# Mutating a helical minibinder against ribosomal protein L25

The starting design was an 83-residue minibinder with three helices, modelled against 50S ribosomal protein L25 from Buchnera aphidicola.

Target sequence: MFVIHAEKRLQCGTNYSKRLRRVKNRIPIIVYGFKKSHICLSLDHDTIFNIYKKPKFHSNTITLVVSNEKYLVFLKSIQMHSFKLKILHIDFLYKP

Starting binder sequence: SEEEEDEREMEEWRRNLKKANMTAEELEDFGRQRKENNEREIERIYERNGYGPLTKKDRRLVKKIKKFLAFQMREIQKLIEAQ

Folding the sequences together gives this model.
């Protein structure tokens, strides 16, 4: 139902994540679980914010499209900025 | 001043909330998520202090988060009622 285009991140660290948000307006994302190795991705903030506000986003299967690959995932958690209308990072779980 | 900066941040938040053009259903869910998110952040602050006394900086941060949450919930409710 939801299809979101994501990009692989060069680095997964905290400093890179801060720069990603500030300079490129992208959200750091990690996908993990279900006996699979984790992957570090990024999403465009404004794109995901328009989807995030939809009530069903929190319960539905999400398709992450990375280059030519697709990952079926569920939303695990979202951290939002306390003072700004911004998403800070998102965890997804692999769908079994 | 700190108060002037807070007021500027609150006004920016209000403008961006209106720009998002959410329905009443979206606003209700968004409000629940804001409350949960900010409560988790406050808990994280206490946790990193070992549930002992907060540092001066963290005490101010908790107060600011609570102040902003109250403001945000009022603004969300206003938009719901305007629907």
């Amino acid at each position: 139902m939801f299809v979101i285009h994501a990009e692989k991140r060069l680095q997964c660290g905290t400093n890179y994540s801060k720069r990603l948000r500030r300079v490129k307006n992208r959200i750091p994302i990690i996908v993990y679980g279900f006996k699979k190795s984790h992957i570090c991705l990024s999403l465009d903030h404004d794109t995901i914010f328009n989807i995030y506000k939809k009530p069903k986003f929190h319960s539905n299967t999400i398709t992450l499209v990375v280059s030519n690959e697709k990952y079926l995932v569920f939303l695990k958690s979202i951290q939002m900025h306390s003072f700004k209308l911004k998403i800070l990072h998102i965890d997804f779980l692999y769908k079994p | 001043s700190e108060e002037e900066e807070d007021e500027r941040e609150m006004e920016e938040w209000r403008r961006n909330l209106k720009k998002a053009n959410m329905t009443a259903e979206e606003l209700e869910d968004f409000g629940r998520q804001r409350k949960e998110n900010n409560e988790r952040e406050i808990e994280r602050i206490y946790e990193r202090n070992g549930y002992g006394p907060l540092t001066k900086k963290d005490r101010r941060l908790v107060k600011k988060i609570k102040k902003f949450l109250a403001f945000q919930m009022r603004e969300i409710q206003k938009l719901i009622e305007a629907q």

Binder helix 2 ran from target F49, Y52, K53, P55 and H58 to the strand and loop spanning target residues 78 to 85. Helix 1 lay against target K53, K84 and L85, while helix 3 surrounded target F83. Each step mutated the best binder so far, called the template. All structures and outcomes here were computed with a structural model and, though plausible, have not been checked by experiment.

## Step 1

Two mutations were made: D to Y at position 29, which grazed target P55 and H58, and N to A at position 38, which rested on target S82. The pair was predicted to weaken binding and was dropped. Binder Y29 packed on both neighbours and hydrogen-bonded to target H58, but A38 had no steady contact and binder Q33 lost its bond to target Y52. Those losses may have outweighed the gains, which included new contacts with target S82.

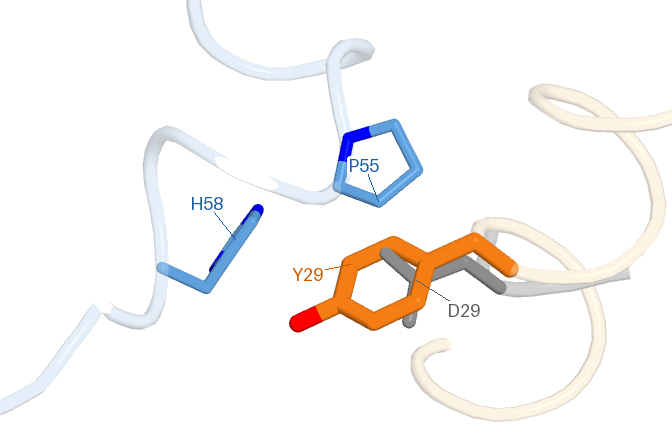
D to Y at position 29 beside target P55 and H58, with the old side chain gray, the new one orange and target residues blue. Here and below, any dashes link polar atoms that lie close in one sampled model; some don't hold up in repeat predictions, and the text doesn't count them.

## Step 2

R to V at position 34 was combined with N to A at position 37. The arginine had hydrogen-bonded to the backbone of target H81 and S82, and the asparagine to that of M80. Predicted binding weakened sharply, so the template stayed. The model could not place this variant reliably, plausibly because neither new side chain can form hydrogen bonds.

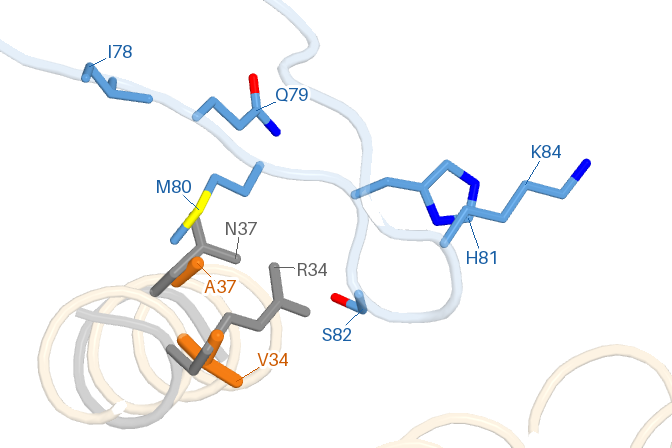
R to V at position 34 and N to A at position 37, laid onto the earlier pose beside target I78 to S82 and K84.

## Step 3

The mutations were E to L at position 9, Q to L at position 33 and E to H at position 41. Binder Q33 had hydrogen-bonded to target Y52 and H58, whereas E9 only brushed target F83 and K84, and E41 target Q79 and S82. Together they were predicted to strengthen binding, and all three entered the template. Binder L9 packed on target K84, L33 lay against Y52 and H58, and H41 hydrogen-bonded to S82. Turning two marginal glutamates into steady contacts may have helped, though no mutation was tested alone.

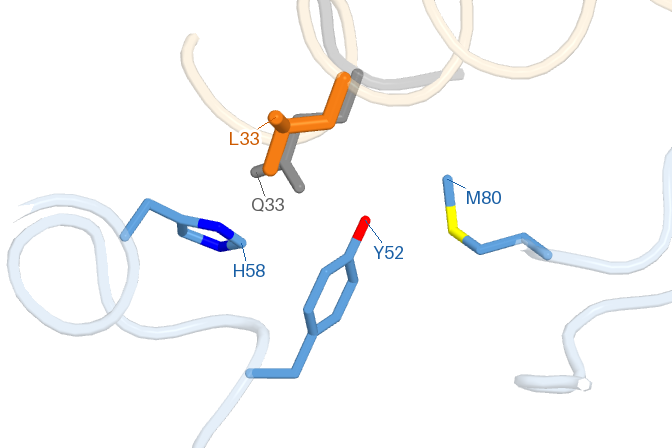
Q to L at position 33 with target Y52, H58 and M80.

## Step 4

D to S at position 29, now resting on target P55, accompanied N to F at position 37, the partner of the target M80 backbone. Weaker binding was predicted, and neither was kept. Binder S29 made no steady contact. F37 packed on target I78 and M80 without the hydrogen bond, and binder R40 lost its bond to the I78 backbone. Nonpolar bulk seemed a poor substitute for polar pairing along this strand.

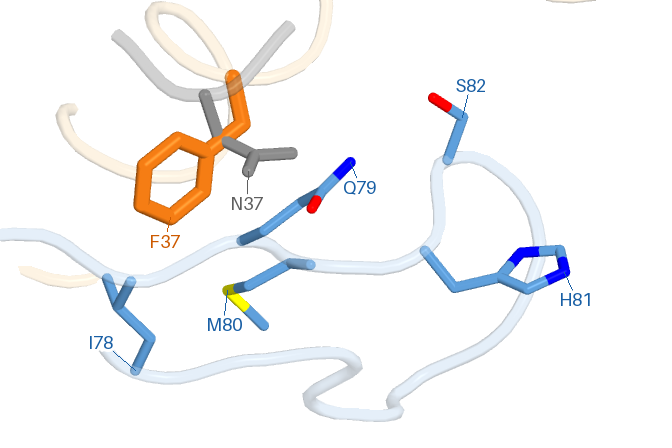
N to F at position 37 beside target I78 to S82.

## Step 5

This step paired M to L at position 22, which lay against target K53, with N to L at position 37, on target M80. The variant was predicted to weaken binding greatly and was discarded. Both leucines kept the packing, but the M80 hydrogen bond vanished. Helix 1 also changed its contacts: binder L9 and W13 left target K84, A20 lost its backbone bond to K53, and N16 engaged F49 and K53. Either disturbance could have been costly.

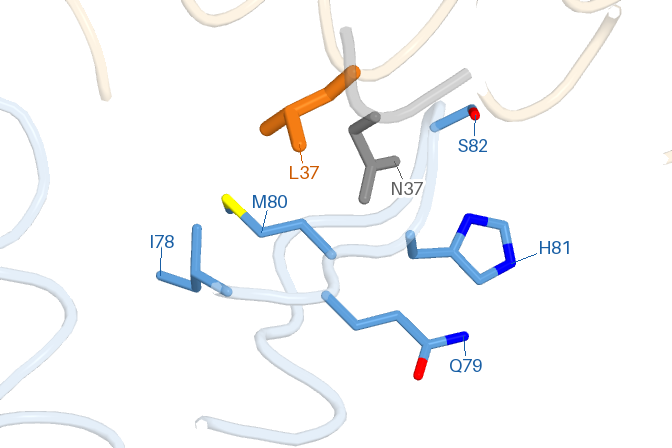
N to L at position 37 with target I78 to S82.

## Step 6

F to M at position 30, R to V at position 40 and L to I at position 61 were tried together. The old residues had touched target Y52 and L85, the I78 backbone, and F83, respectively. Binding was predicted to weaken, leaving the template unchanged. Binder M30 kept only target Y52, while V40 and I61 had no steady partner. Methionine probably bridged the hydrophobic patch less well than a ring, and valine could not replace arginine's hydrogen bond.

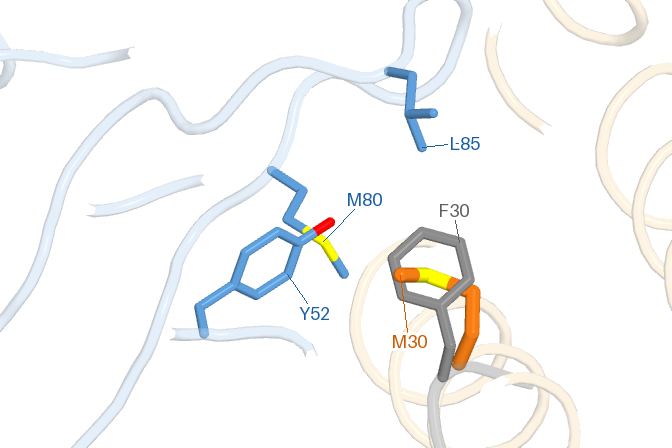
F to M at position 30 among target Y52, M80 and L85.

## Step 7

The changes were L to V at position 9 (on target K84), E to L at position 26 (on target K53 and P55) and R to Y at position 34 (on target M80 and the H81 backbone). The model predicted weaker binding, and the set was rejected. Binder Y34 nevertheless hydrogen-bonded to the backbone of target H81, S82 and K84. The cost may have lain elsewhere, since V9 traded target K84 for F83, and binder positions 25, 26 and 29 all released target P55.

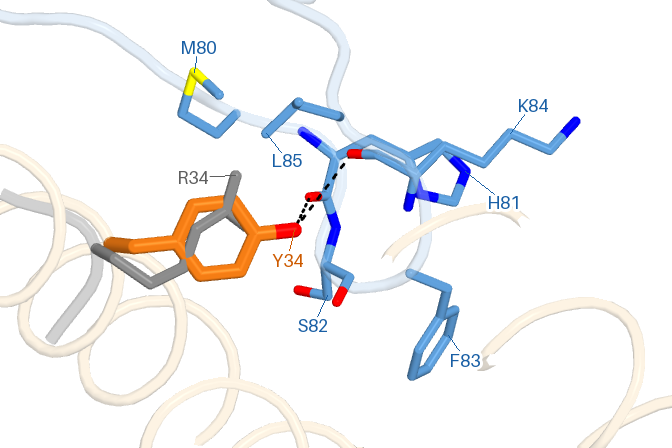
R to Y at position 34 beside target M80 to L85.

## Step 8

N to D at position 16, against target L85, was joined by L to A at position 61, against target F83. Predicted binding was essentially unchanged, and the template was retained. Binder D16 still packed on target L85, while A61 lost its contact. Binder L61 thus appeared dispensable, perhaps because K64, I65 and F68 still covered target F83.

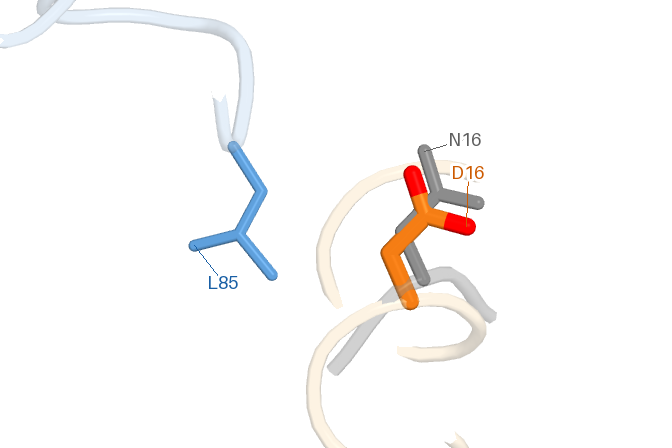
N to D at position 16 next to target L85.

## Step 9

This variant carried R to D at position 34, L to Y at position 61 and F to K at position 68. The arginine had contacted target M80 and the H81 backbone, and the other two had packed on target F83. A severe weakening of binding was predicted, and nothing was carried forward. No dependable pose emerged. Aspartate cannot donate a hydrogen bond to a backbone carbonyl, and lysine may have spoiled the nonpolar surroundings of target F83.

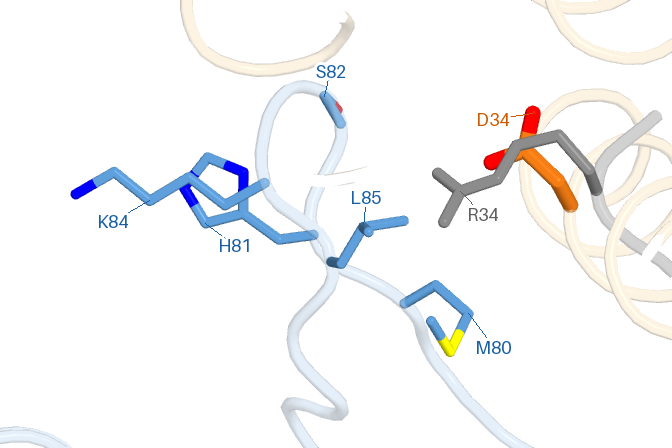
R to D at position 34 with target M80, H81, S82, K84 and L85.

## Step 10

A to L at position 20, E to Q at position 26 and F to L at position 30 came next. Binder A20 had bonded through its backbone to target K53, E26 had touched K53 and P55, and F30 had touched Y52 and L85. The combination was predicted to weaken binding and was set aside. Binder L20 reached target F49 but lost the K53 bond, Q26 and L30 kept only glancing contacts, and packing on target P55 disappeared. A smaller residue at position 30 and the loss of a negative charge near target K53 may both have contributed.

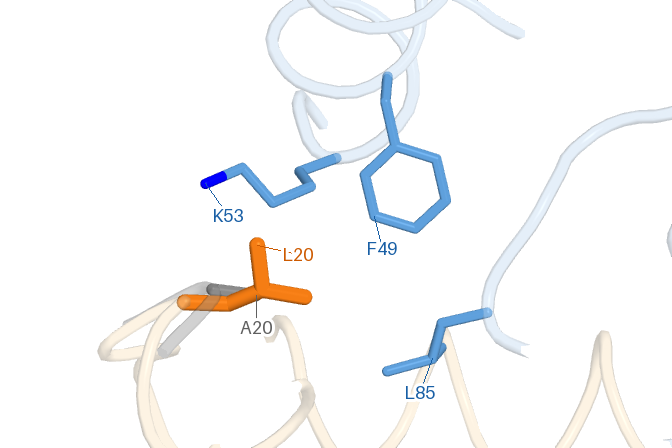
A to L at position 20 near target F49, K53 and L85.

## Step 11

D to H at position 29, on target P55, was made with L to K at position 33, on target Y52 and H58. These were predicted to strengthen binding, and the variant became the template. Binder H29 packed on target P55 and H58, K33 kept only H58, and F30 gained F49. Broader packing may explain the gain, but Y29 had reached the same residues in step 1, so a ring there was no guarantee, and the two mutations were not separated.

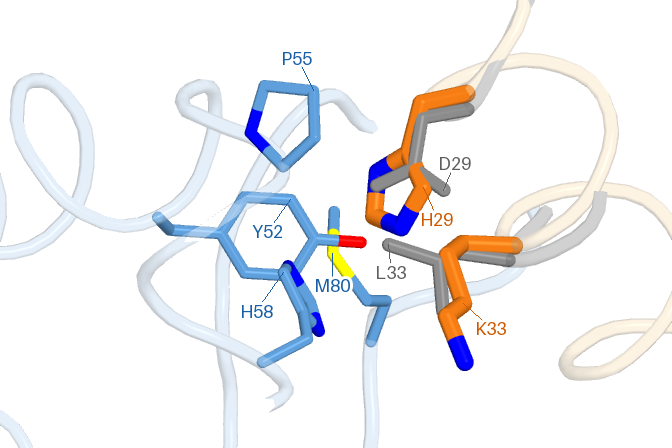
L to K at position 33 and D to H at position 29 with target Y52, P55, H58 and M80.

## Step 12

The mutations were L to M at position 9, N to D at position 38 and K to R at position 64, which had touched target K84, S82 and F83, respectively. They made little difference to predicted binding and were not adopted. Binder M9 covered target F83 and K84, D38 hydrogen-bonded to S82, and R64 stayed on F83. These similar side chains apparently preserved the old roles, and the added contacts brought no clear benefit.

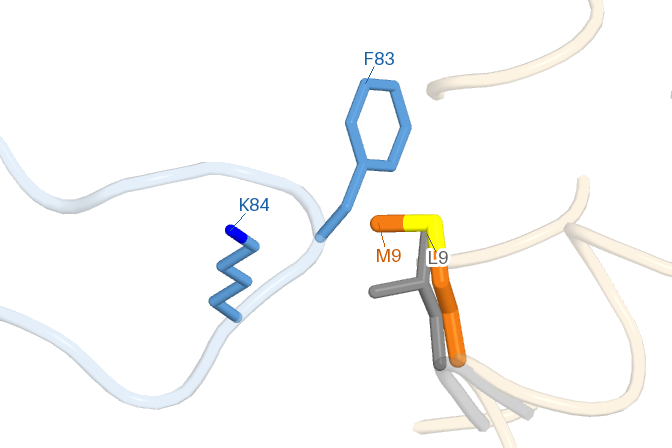
L to M at position 9 beside target F83 and K84.

## Step 13

L to M at position 17, H to R at position 29 and N to L at position 37 were combined. Binder L17 had skimmed target L85, H29 had covered P55 and H58, and N37 had bonded to the M80 backbone. Binding was predicted to weaken markedly, so the template stood. Binder M17 only grazed target K53, and R29 and L37 had no steady contacts. Helix 1 lost target K84 as in step 5, suggesting that the damage spread beyond the mutated sites.

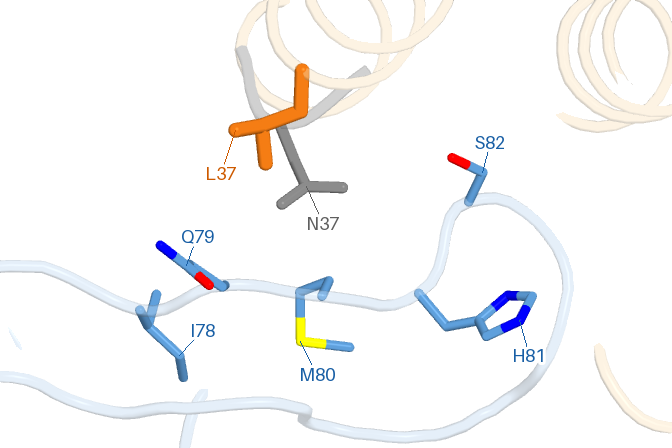
N to L at position 37 alongside target I78 to S82.

## Step 14

This step introduced L to W at position 9 (on target K84), E to V at position 25 (on target P55) and N to V at position 37 (on target M80). Much weaker binding was predicted, and the mutations were abandoned. Binder W9 spread over target H81, F83 and K84, but V25 scarcely reached P55. V37 packed without a hydrogen bond, binder R40 lost its bond to target I78, and N38 left S82. The loosened grip on the strand was a likely cause.

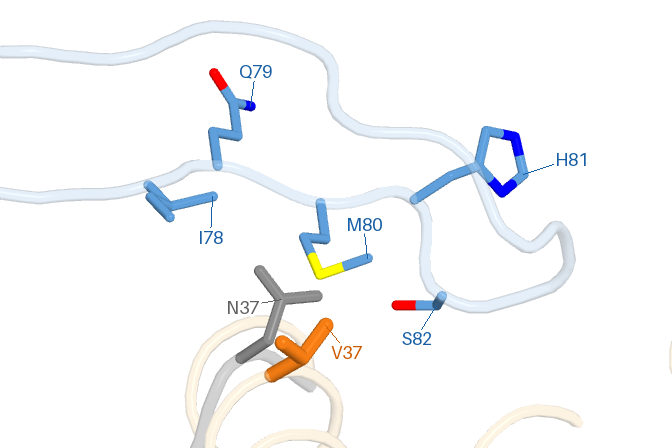
N to V at position 37 facing target I78 to S82.

## Step 15

A to Q at position 20, F to N at position 30 and F to Y at position 68 were tested. The old residues had engaged target K53, the F49, Y52 and L85 patch, and F83, respectively. The prediction was a large weakening of binding, and the template was kept. The binder shifted its pose: Q20 hardly met target K53, N30 had no steady partner, and W13 left K84 and L85, although Y68 stayed on F83. Replacing a hydrophobic anchor with a small polar residue probably helped unseat it.

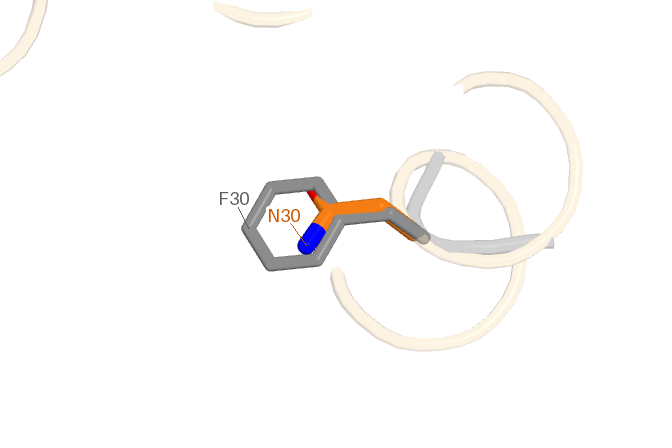
F to N at position 30, with the old binder laid onto the new pose and no target residue near enough to draw.

## Step 16

The mutations were L to A at position 9, A to K at position 20 and R to K at position 34, previously in contact with target K84, K53 and the H81 backbone. They were predicted to weaken binding drastically and were not retained. The model found no trustworthy placement, so the cause remained uncertain. Lysine keeps arginine's charge but lacks its broad hydrogen-bonding group, and binder K20 might have repelled target K53.

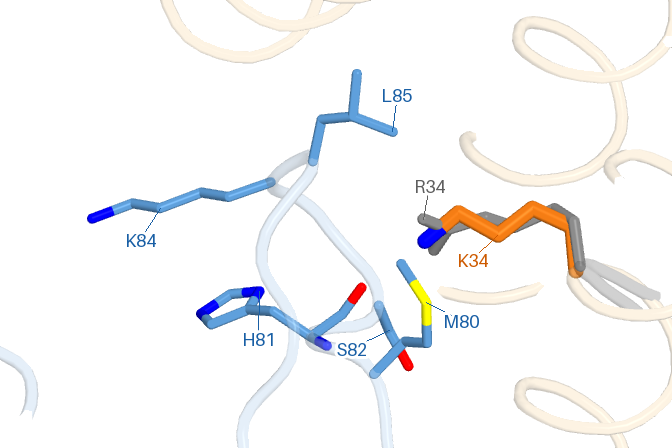
R to K at position 34, laid onto the earlier pose with target M80, H81, S82, K84 and L85.

## Step 17

M to T at position 22 and E to R at position 26, both against target K53, were combined with R to V at position 44, which grazed target Q79. Predicted binding weakened steeply, and the variant was dropped. Binder T22 and V44 had no steady contacts, R26 packed on target P55 instead, and helix 1 rearranged much as in steps 5 and 13. Removing both packing and an opposite charge from target K53 may have been responsible.

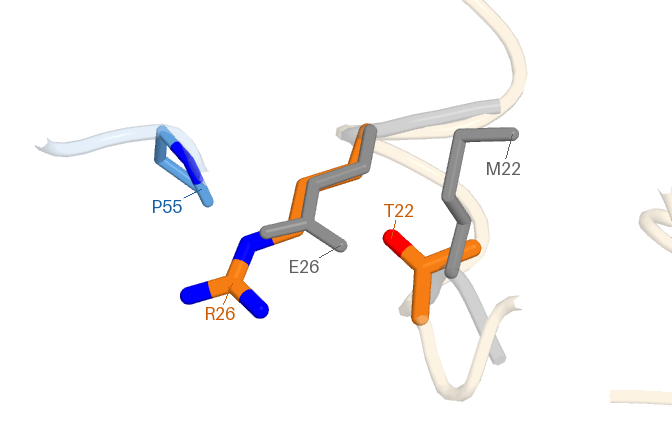
E to R at position 26 and M to T at position 22 near target P55, with the old binder laid onto the new pose.

## The best design

The template from step 11 was best overall, with a confidently modelled interface and much stronger predicted binding than the start. It carried E to L at position 9, D to H at position 29, Q to K at position 33 and E to H at position 41.

Final binder sequence: SEEEEDERLMEEWRRNLKKANMTAEELEHFGRKRKENNERHIERIYERNGYGPLTKKDRRLVKKIKKFLAFQMREIQKLIEAQ

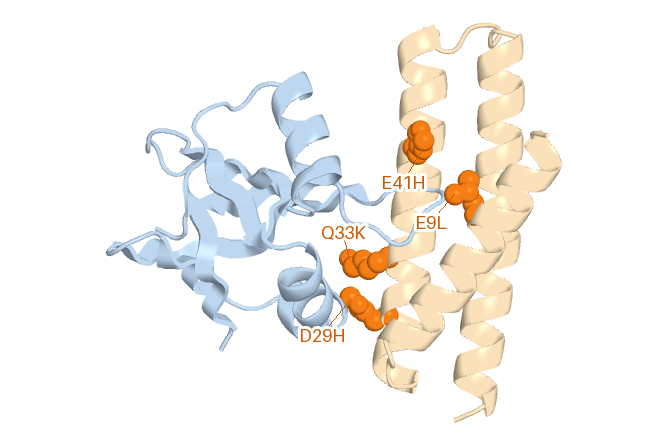
The final complex, with the target pale blue, the binder pale orange and side chains that differ from the start as orange spheres.

## What the target favored

The predictions favored hydrogen-bonding side chains along the target backbone: binder N37 at M80, R34 at H81, R40 at I78 and Q72 at S82, though Q72 was never varied. They also favored the aromatic binder F30 on target F49, Y52 and L85, nonpolar packing from binder L9 and W13 on target K84, and binder F68 with its neighbours around target F83. Near target K53, they preferred a small residue at position 20, methionine at 22 and glutamate at 26.

The improved designs placed binder H29 and K33 by target H58 and binder H41 by target S82. Similar side chains were tolerated at positions 9, 16, 38 and 64, as was alanine at 61.

The predictions argued against nonpolar residues at position 37, replacing R34 or F30, and changes that pulled helix 1 off target K84. Because mutations always came in groups, these preferences rested on recurring patterns rather than isolated tests.